Q: The target is a DUF503 domain-containing protein from Actinomycetota, with this sequence: MYAAALRLEIRIPEARSLKDKRRIVKGLMGSLAGAFPVAVSEVGFQDQWQRATLGAALVAPQAGQLERIIHSVQHALRERPDIELLEVGISYLEER
The binder is a nanobody of 120 residues, which starts as: QVQLVESGGGLVQAGGSLRLSCAASGSSIRRYSMGWYRQAPGKQREVVATSRVLGGTYYADSVKGRFTISRDNDKNTVDLQMNNLKPEDTADYYCRAKHALSDSDADAYWGQGTQVTVSS

Folding the sequences together gives this model.
Amino acid sequence: MYAAALRLEIRIPEARSLKDKRRIVKGLMGSLAGAFPVAVSEVGFQDQWQRATLGAALVAPQAGQLERIIHSVQHALRERPDIELLEVGISYLEER
Amino acid sequence: QVQLVESGGGLVQAGGSLRLSCAASGSSIRRYSMGWYRQAPGKQREVVATSRVLGGTYYADSVKGRFTISRDNDKNTVDLQMNNLKPEDTADYYCRAKHALSDSDADAYWGQGTQVTVSS
């Protein structure tokens, strides 16, 4: 079993209020969970209009599949023009 | 695996409108980047519009402002509204689906195509 946690630091330059940011982030988290085999939560900057930290957790039976999912998530986020992906942190877990 | 069936093509006068529809089956399109492509006789297949898996759209410069792509994950459909049609829009139009986890364009799924003819 191979698992990882992703820390996704994002900026939402077009958000004009905290309510607007929360709507955008909720939609993004729903889309991530719908498109990829990940569990997603907002874990930082909850009170800022143009920042969010998202946590995503995933598991795969093979290391190559884990890396493909991680790469695909990052690629898809970089294609979304209304957000800016500032940084990605990755923590790996291997079960022995 | 996803199967794609296009519809809505036909003959239309310049300045007219058509709505193409792509019905998907076998898998939810929410996991796919969806697109419309076209191929005129003697030309290479080209991208017309894309609906990206996390949201966002792309339009070729030649159709921007005239065409609108729309995705409905609940109905499992992707439509292309084509307004102010021109003779140069005459082509076979293809629906394309690429899985979010795919790293190769060669793994994309294609429909059979629907013919659009715009007369002057």
Where does it sit on the target, and how far can we trust the picture?

A: Every structure and outcome here is computed, not measured, so experiments may show different binding effects. Numbering runs sequentially along each chain. The site lies across two target helices, with Leu28 to Ala35 on one and Gln65 to Glu79 on the other, plus the loop residues Phe36, Pro37, Arg80 and Pro81. Much of it is greasy, with charged residues around it. In the binder, CDR1 places Arg30 against target Gly34. In CDR2, Arg52 contacts Glu79 and Leu54 sits among Ser31, Leu32, Phe36, Ala76 and Leu77. In CDR3, Ala100 and Leu101 meet Phe36, Leu101 also reaches Ile69, and Asp103 forms a salt bridge with Arg68. This is the first template.

Q: Trial 1 mutates CDR2: Leu54 to Gln. Keep or toss, binding-wise?

A: Toss; predicted binding worsens by a large margin, and the template stays. Leu54 packs among Ser31, Leu32, Phe36, Ala76 and Leu77, while its backbone hydrogen-bonds to Arg80. With Gln54 the model finds no reliable placement for the binder. The likely reason is polarity: an amide is a poor match for such a greasy patch.

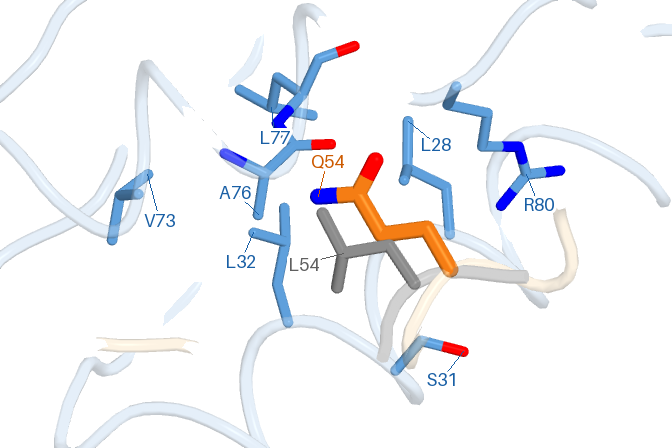
Leu54 to Gln, with the old side chain gray, the new one orange and target residues including Leu32, Ala76 and Leu77 blue. These views use one predicted model apiece and draw its polar contacts as dashes; a bond that most other predictions lack is treated as absent in the text.

Q: Trial 2 combines Leu54 to Ile in CDR2 with Leu101 to Phe and Asp103 to Trp in CDR3. Would you be able to tell me whether this trio damages the interface between this binder and the target?

A: Yes, predicted binding suffers badly, so the template is unchanged. Leu54 fills the patch described above, Leu101 packs on Phe36 and Ile69, and Asp103 pairs with Arg68. None of the replacements has a dependable modelled contact. Trp103 cannot keep the salt bridge, having no negative charge, but the trial doesn't show which mutation does the harm.

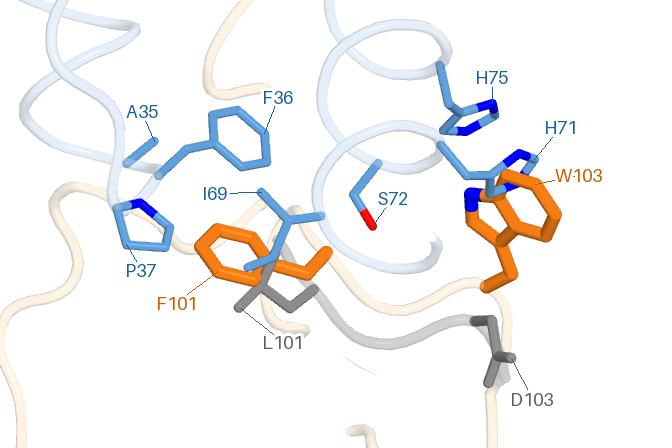
Leu101 to Phe and Asp103 to Trp, drawn with target residues Phe36, Ile69 and His75.

Q: Trial 3 is a CDR2 pair, Arg52 to Leu and Leu54 to Lys. Which direction does the affinity for the target move?

A: Downward, and steeply, by prediction; the template holds. Arg52's side chain hydrogen-bonds to the backbone of Glu79 and packs on that residue, next door to Leu54's greasy contacts. The mutant's pose is too uncertain to read new contacts from. A charged lysine probably sits poorly among Leu32, Ala76 and Leu77, though the share owed to Leu52 is unknown.

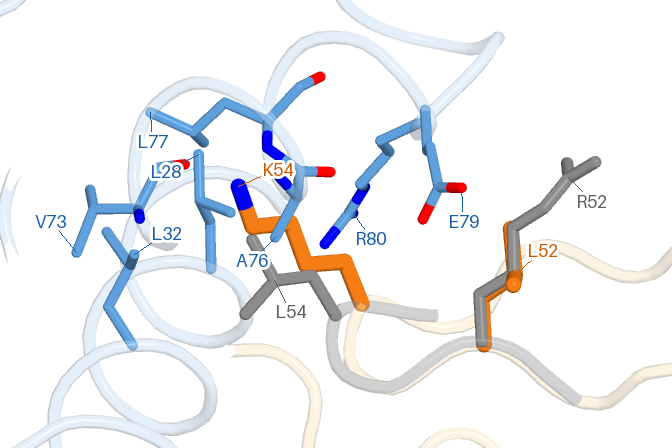
Arg52 to Leu and Leu54 to Lys, drawn with target residues Leu32, Leu77 and Glu79.

Q: Trial 4 takes Arg30 to Glu in CDR1, with Arg52 to Asn and Leu54 to Ala in CDR2. Could you give me your best estimate of whether this strengthens, weakens or preserves binding to the target?

A: Weakens it greatly, by this computed estimate, and the template remains. Arg30 packs on Gly34, Arg52 holds Glu79, and Leu54 fills the greasy patch. All three are replaced at once, and the model loses its grip on how the binder docks. Ala54 is still greasy but much smaller, so lost packing is a plausible contributor, not a proven one.

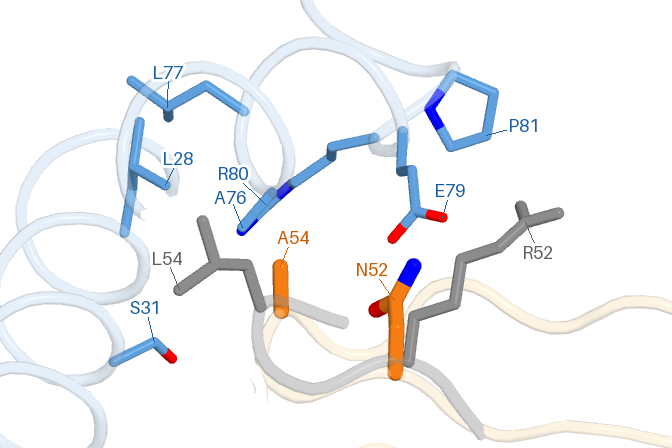
Leu54 to Ala and Arg52 to Asn, drawn with target residues Ala76, Leu77 and Glu79.

Q: Trial 5 pairs Arg31 to Phe in CDR1 with His99 to Ala in CDR3. What's the verdict?

A: Unfavourable, with much weaker predicted binding; the template stands. That is surprising from the contacts alone: Arg31 only grazes Gly34 and Ala35, and His99 has no consistent partner on the target. The mutant has no trustworthy pose, so the contacts leave the drop unexplained.

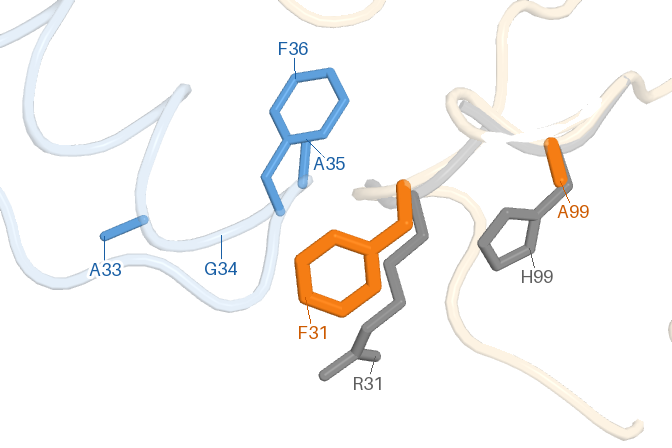
Arg31 to Phe and His99 to Ala, drawn with target residues Gly34, Ala35 and Phe36.

Q: Trial 6 changes one CDR1 residue, Arg30 to Ser. Keep or toss?

A: Toss; predicted binding worsens, though less drastically than in the earlier trials. The template keeps Arg30, which packs on Gly34. Ser30 instead hydrogen-bonds through its side chain to Gly34's backbone, and the binder's Val53 gains packing on Ala35. Those gains evidently don't compensate, perhaps because serine lacks arginine's long, charged side chain.

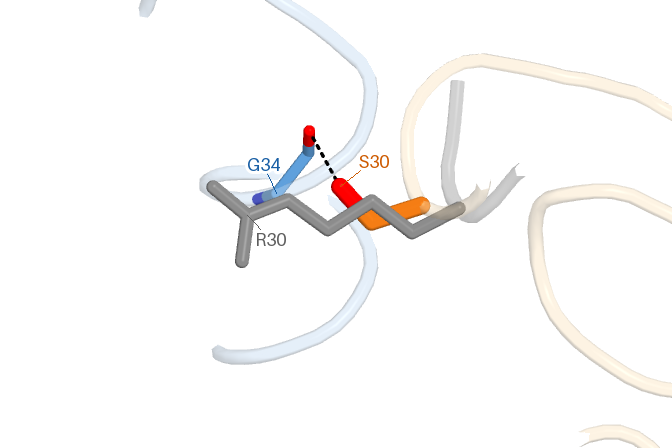
Arg30 to Ser, drawn with target residue Gly34.

Q: Trial 7 is a subtle CDR3 swap, Leu101 to Ile. Does it damage the interface?

A: No, it likely benefits binding: the prediction is better, and Ile101 joins the template. Leu101 packs on Phe36 and Ile69. Ile101 keeps both and adds Pro37 and Arg68. Isoleucine is just as greasy as leucine, so the wider contact is the likeliest source of the gain.

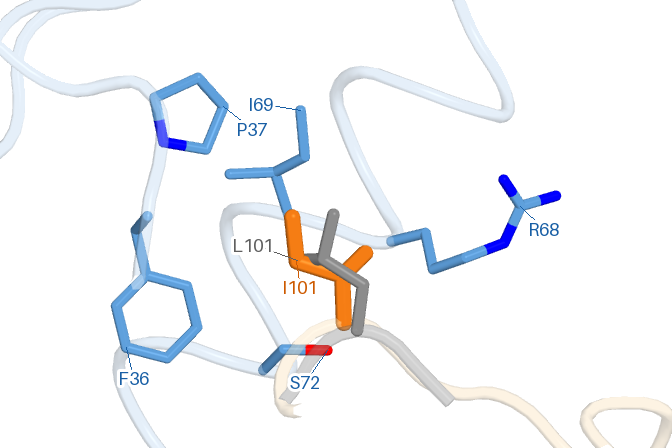
Leu101 to Ile, drawn with target residues Phe36, Pro37, Arg68 and Ile69.

Q: Trial 8 adds bulk at two places, Gly55 to His in CDR2 and Ala100 to Val in CDR3. Which way does affinity move?

A: Downward, by a large predicted step, so both mutations are dropped. Gly55 makes only slight contact with Arg80. Ala100 packs on Phe36, and its backbone hydrogen-bonds to Ser72. The mutant's docking can't be modelled with confidence. Both new side chains are larger, so crowding is possible, but neither is tested alone.

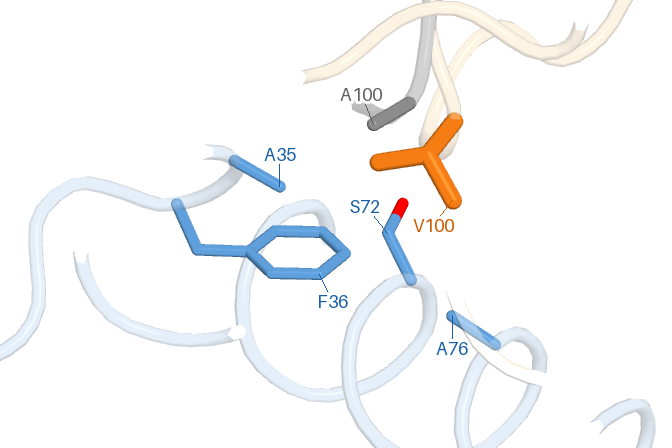
Ala100 to Val, drawn with target residues Phe36, Ser72 and Ala76.

Q: Trial 9 brings together Arg31 to Lys in CDR1, Arg52 to Glu in CDR2 and Ser102 to Phe in CDR3. Does it strengthen, weaken or preserve binding?

A: Strengthens it, by this modelled estimate, and all three enter the template. Lys31 grazes Gly34 and Ala35 just as Arg31 did. Glu52 loses the contacts with Glu79, and Asp103 loses its salt bridge with Arg68. Against that, Ser102 had only faint contact with Arg68 and Ser72, whereas Phe102 packs on His71, Ser72 and His75, and its backbone hydrogen-bonds to Ser72. Val53 also gains packing on Phe36. The added aromatic surface may outweigh the losses, but the credit can't be divided.

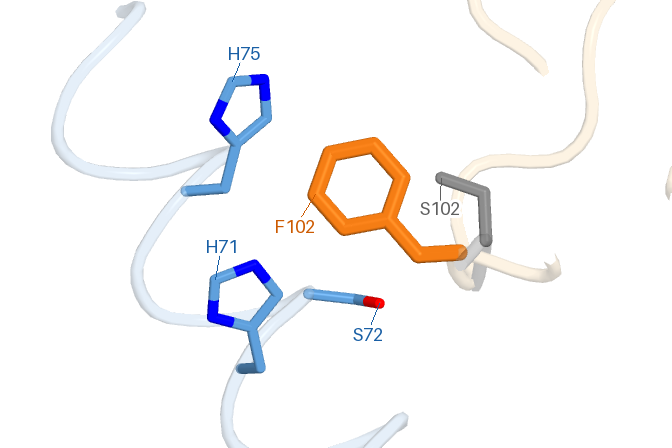
Ser102 to Phe, drawn with target residues His71, Ser72 and His75.

Q: Trial 10 returns to CDR2 with Leu54 to Phe. What's the verdict?

A: Unfavourable, with far weaker predicted binding; Leu54 stays in the template. It now packs on Leu28, Ser31, Leu32, Ala76 and Leu77, with its backbone still bonded to Arg80. Phe54 is greasy too, yet the model can't place the binder convincingly. Since this is a single mutation, the loss belongs to it, and the larger ring probably doesn't fit where leucine does.

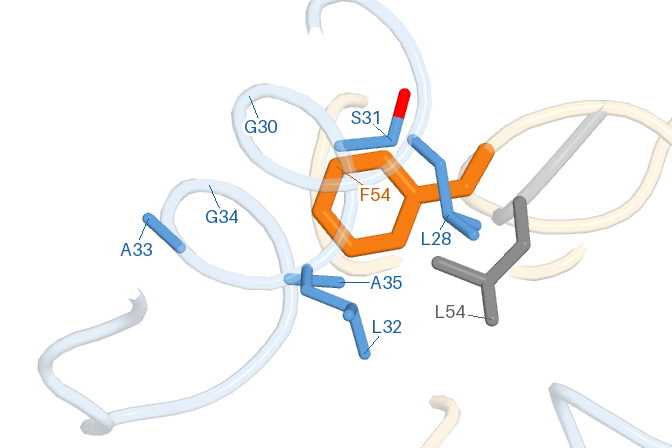
Leu54 to Phe, drawn with target residues Leu28, Ser31 and Leu32.

Q: Trial 11 is a neighbouring CDR3 pair, Ala100 to Gly and Ile101 to Glu. Keep or toss?

A: Toss; predicted binding worsens severely, and the template is untouched. Ala100 packs on Phe36, while Ile101 covers Phe36, Arg68 and Ile69. No firm contacts can be read for the pair. Glu101 might seem suited to the positive Arg68, but a charge is a likely misfit beside Phe36 and Ile69. Gly100 also removes a small greasy contact, so blame stays shared.

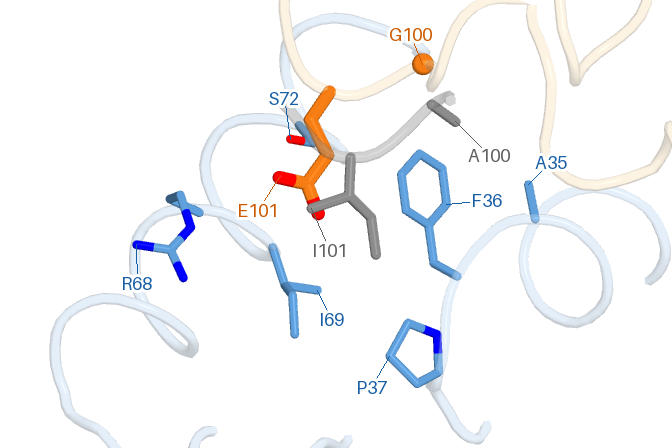
Ile101 to Glu and Ala100 to Gly, drawn with target residues Phe36, Arg68 and Ile69.

Q: Trial 12 makes three changes: Lys31 to Tyr in CDR1, and Ile101 to Leu and Phe102 to Gly in CDR3. Is the interface damaged?

A: Yes, binding likely suffers heavily, and the template keeps its residues. Lys31 has only light contact with Gly34 and Ala35, Ile101 packs on Phe36, Arg68 and Ile69, and Phe102 covers His71, Ser72 and His75. The mutant has no well-supported pose. Gly102 has no side chain to replace that aromatic packing, a probable part of the loss, but the three are not separated.

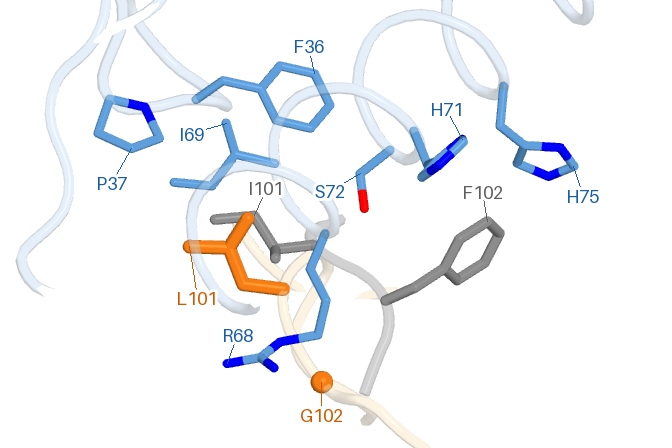
Ile101 to Leu and Phe102 to Gly, drawn with target residues Phe36, Ile69, His71 and His75.

Q: Trial 13 pairs Gly56 to Asn in CDR2 with Phe102 to Trp in CDR3. Which direction does affinity move?

A: Upward, by prediction, and both mutations are carried forward. Gly56 only brushes Glu79 and Pro81; Asn56's side chain hydrogen-bonds to Glu79's backbone, and the residue packs on Arg80. Phe102 leaves His71, Ser72 and His75, and Trp102 packs on Gln65, Arg68 and Ile69 instead. Ile101's backbone also gains a hydrogen bond to Arg68. A broad aromatic plausibly suits both greasy Ile69 and positive Arg68, though Asn56 may share the credit.

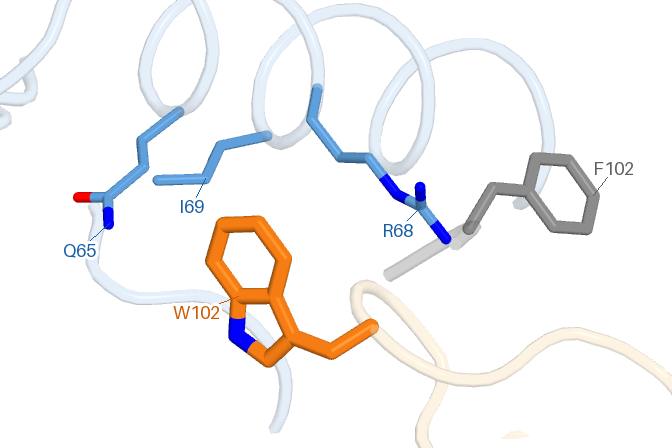
Phe102 to Trp, drawn with target residues Gln65, Arg68 and Ile69.

Q: Trial 14 tests CDR1 again with Arg30 to His. Does it strengthen, weaken or preserve binding?

A: Weakens it, by this computed estimate, so Arg30 stays in the template. His30 keeps the packing on Gly34 and adds a side-chain hydrogen bond to that residue's backbone, while Trp102's backbone gains one to Arg68. On contacts alone this looks like an improvement, so they don't explain the result. Histidine, like serine, does lack arginine's length and full charge.

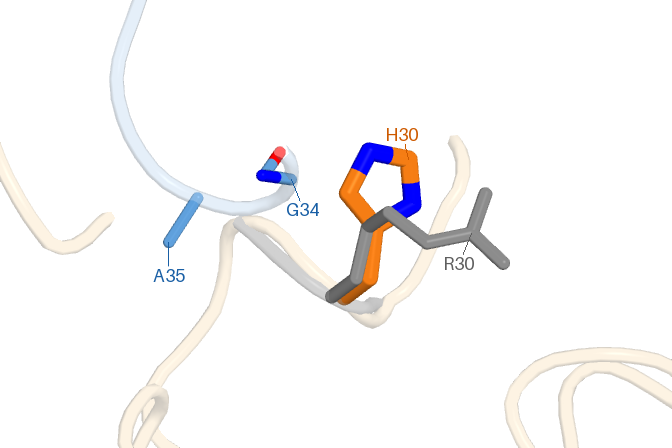
Arg30 to His, drawn with target residues Gly34 and Ala35.

Q: Trial 15 joins Arg30 to Phe in CDR1 with Ile101 to Thr in CDR3. What's the verdict?

A: Unfavourable, with much weaker predicted binding; the template is kept. Arg30 packs on Gly34. Ile101 packs on Phe36 and Ile69, and its backbone bonds to Arg68. The mutant's contacts can't be resolved. Thr101 is more polar than isoleucine, which probably suits Phe36 and Ile69 less, but Phe30 may be equally at fault.

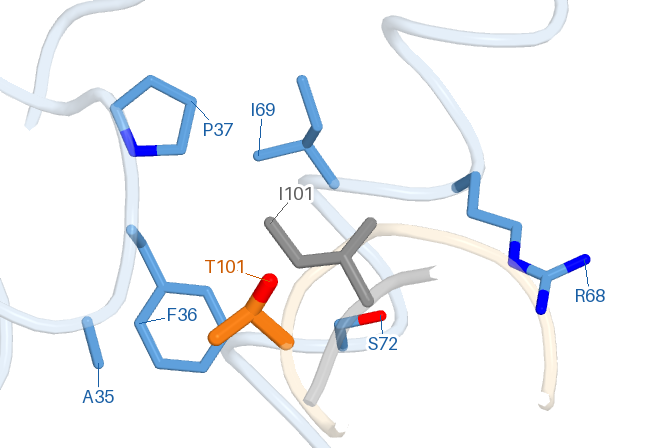
Ile101 to Thr, drawn with target residues Phe36, Arg68 and Ile69.

Q: Trial 16 combines Arg30 to His and Lys31 to Arg in CDR1 with Trp102 to Ile in CDR3. Keep or toss?

A: Toss; predicted binding worsens greatly, more than with His30 alone. His30 makes the same contacts as before, and Arg31 grazes Gly34 and Ala35 as Lys31 does. Trp102's packing on Gln65, Arg68 and Ile69 disappears; Ile102 packs on Ser72 and His75 instead, with a backbone bond to Ser72. Ile101 also loses its backbone bond to Arg68. Losing the broad aromatic probably accounts for much of the extra harm.

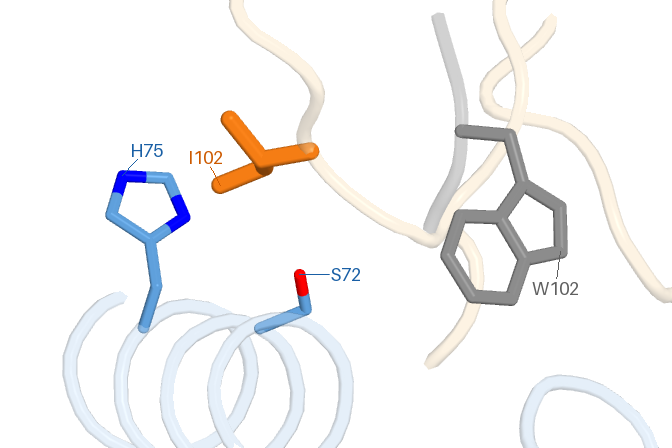
Trp102 to Ile, drawn with target residues Ser72 and His75.

Q: So which design is best overall?

A: The template from trial 13, predicted to bind far better than the start. It carries Lys31, Glu52, Asn56, Ile101 and Trp102, and reads: QVQLVESGGGLVQAGGSLRLSCAASGSSIRKYSMGWYRQAPGKQREVVATSEVLGNTYYADSVKGRFTISRDNDKNTVDLQMNNLKPEDTADYYCRAKHAIWDSDADAYWGQGTQVTVSS

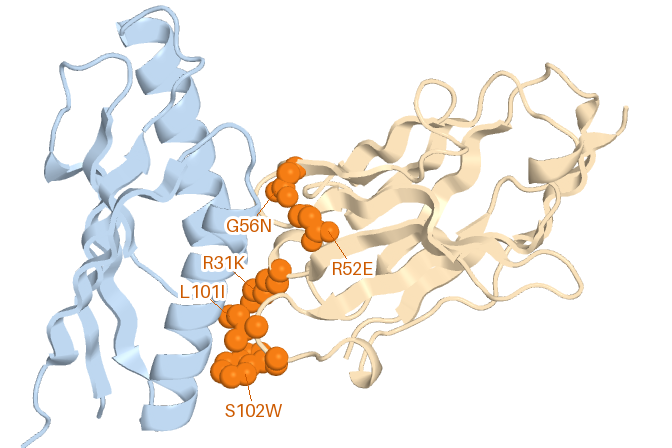
The whole final complex, target pale blue and binder pale orange, with the side chains that differ from the start as orange spheres.

Q: What does this target want from a binder?

A: The predictions favor leucine at 54, set among Leu28, Leu32, Ala76 and Leu77. Gln and Phe each fail there alone, and Ile, Lys and Ala appear only in failing combinations. At 30 they favor arginine against Gly34: Ser and His are both worse alone, even with an added hydrogen bond.

In CDR3, they favor isoleucine at 101 for Phe36 and Ile69, and a large aromatic at 102, with Trp reaching Gln65, Arg68 and Ile69. Glu or Thr at 101, and Gly or Ile at 102, look best avoided, though each is tested only alongside other mutations. Small Ala100 suits Phe36; Gly and Val there fail only in company.

In CDR2, Asn56 looks useful for reaching Glu79 and Arg80, though it arrives together with Trp102. The original contacts of Arg52 and Asp103 seem dispensable, since the design improves in the trial that loses them. At 31, Lys or Arg is the safer choice, as Phe and Tyr occur only in failing sets.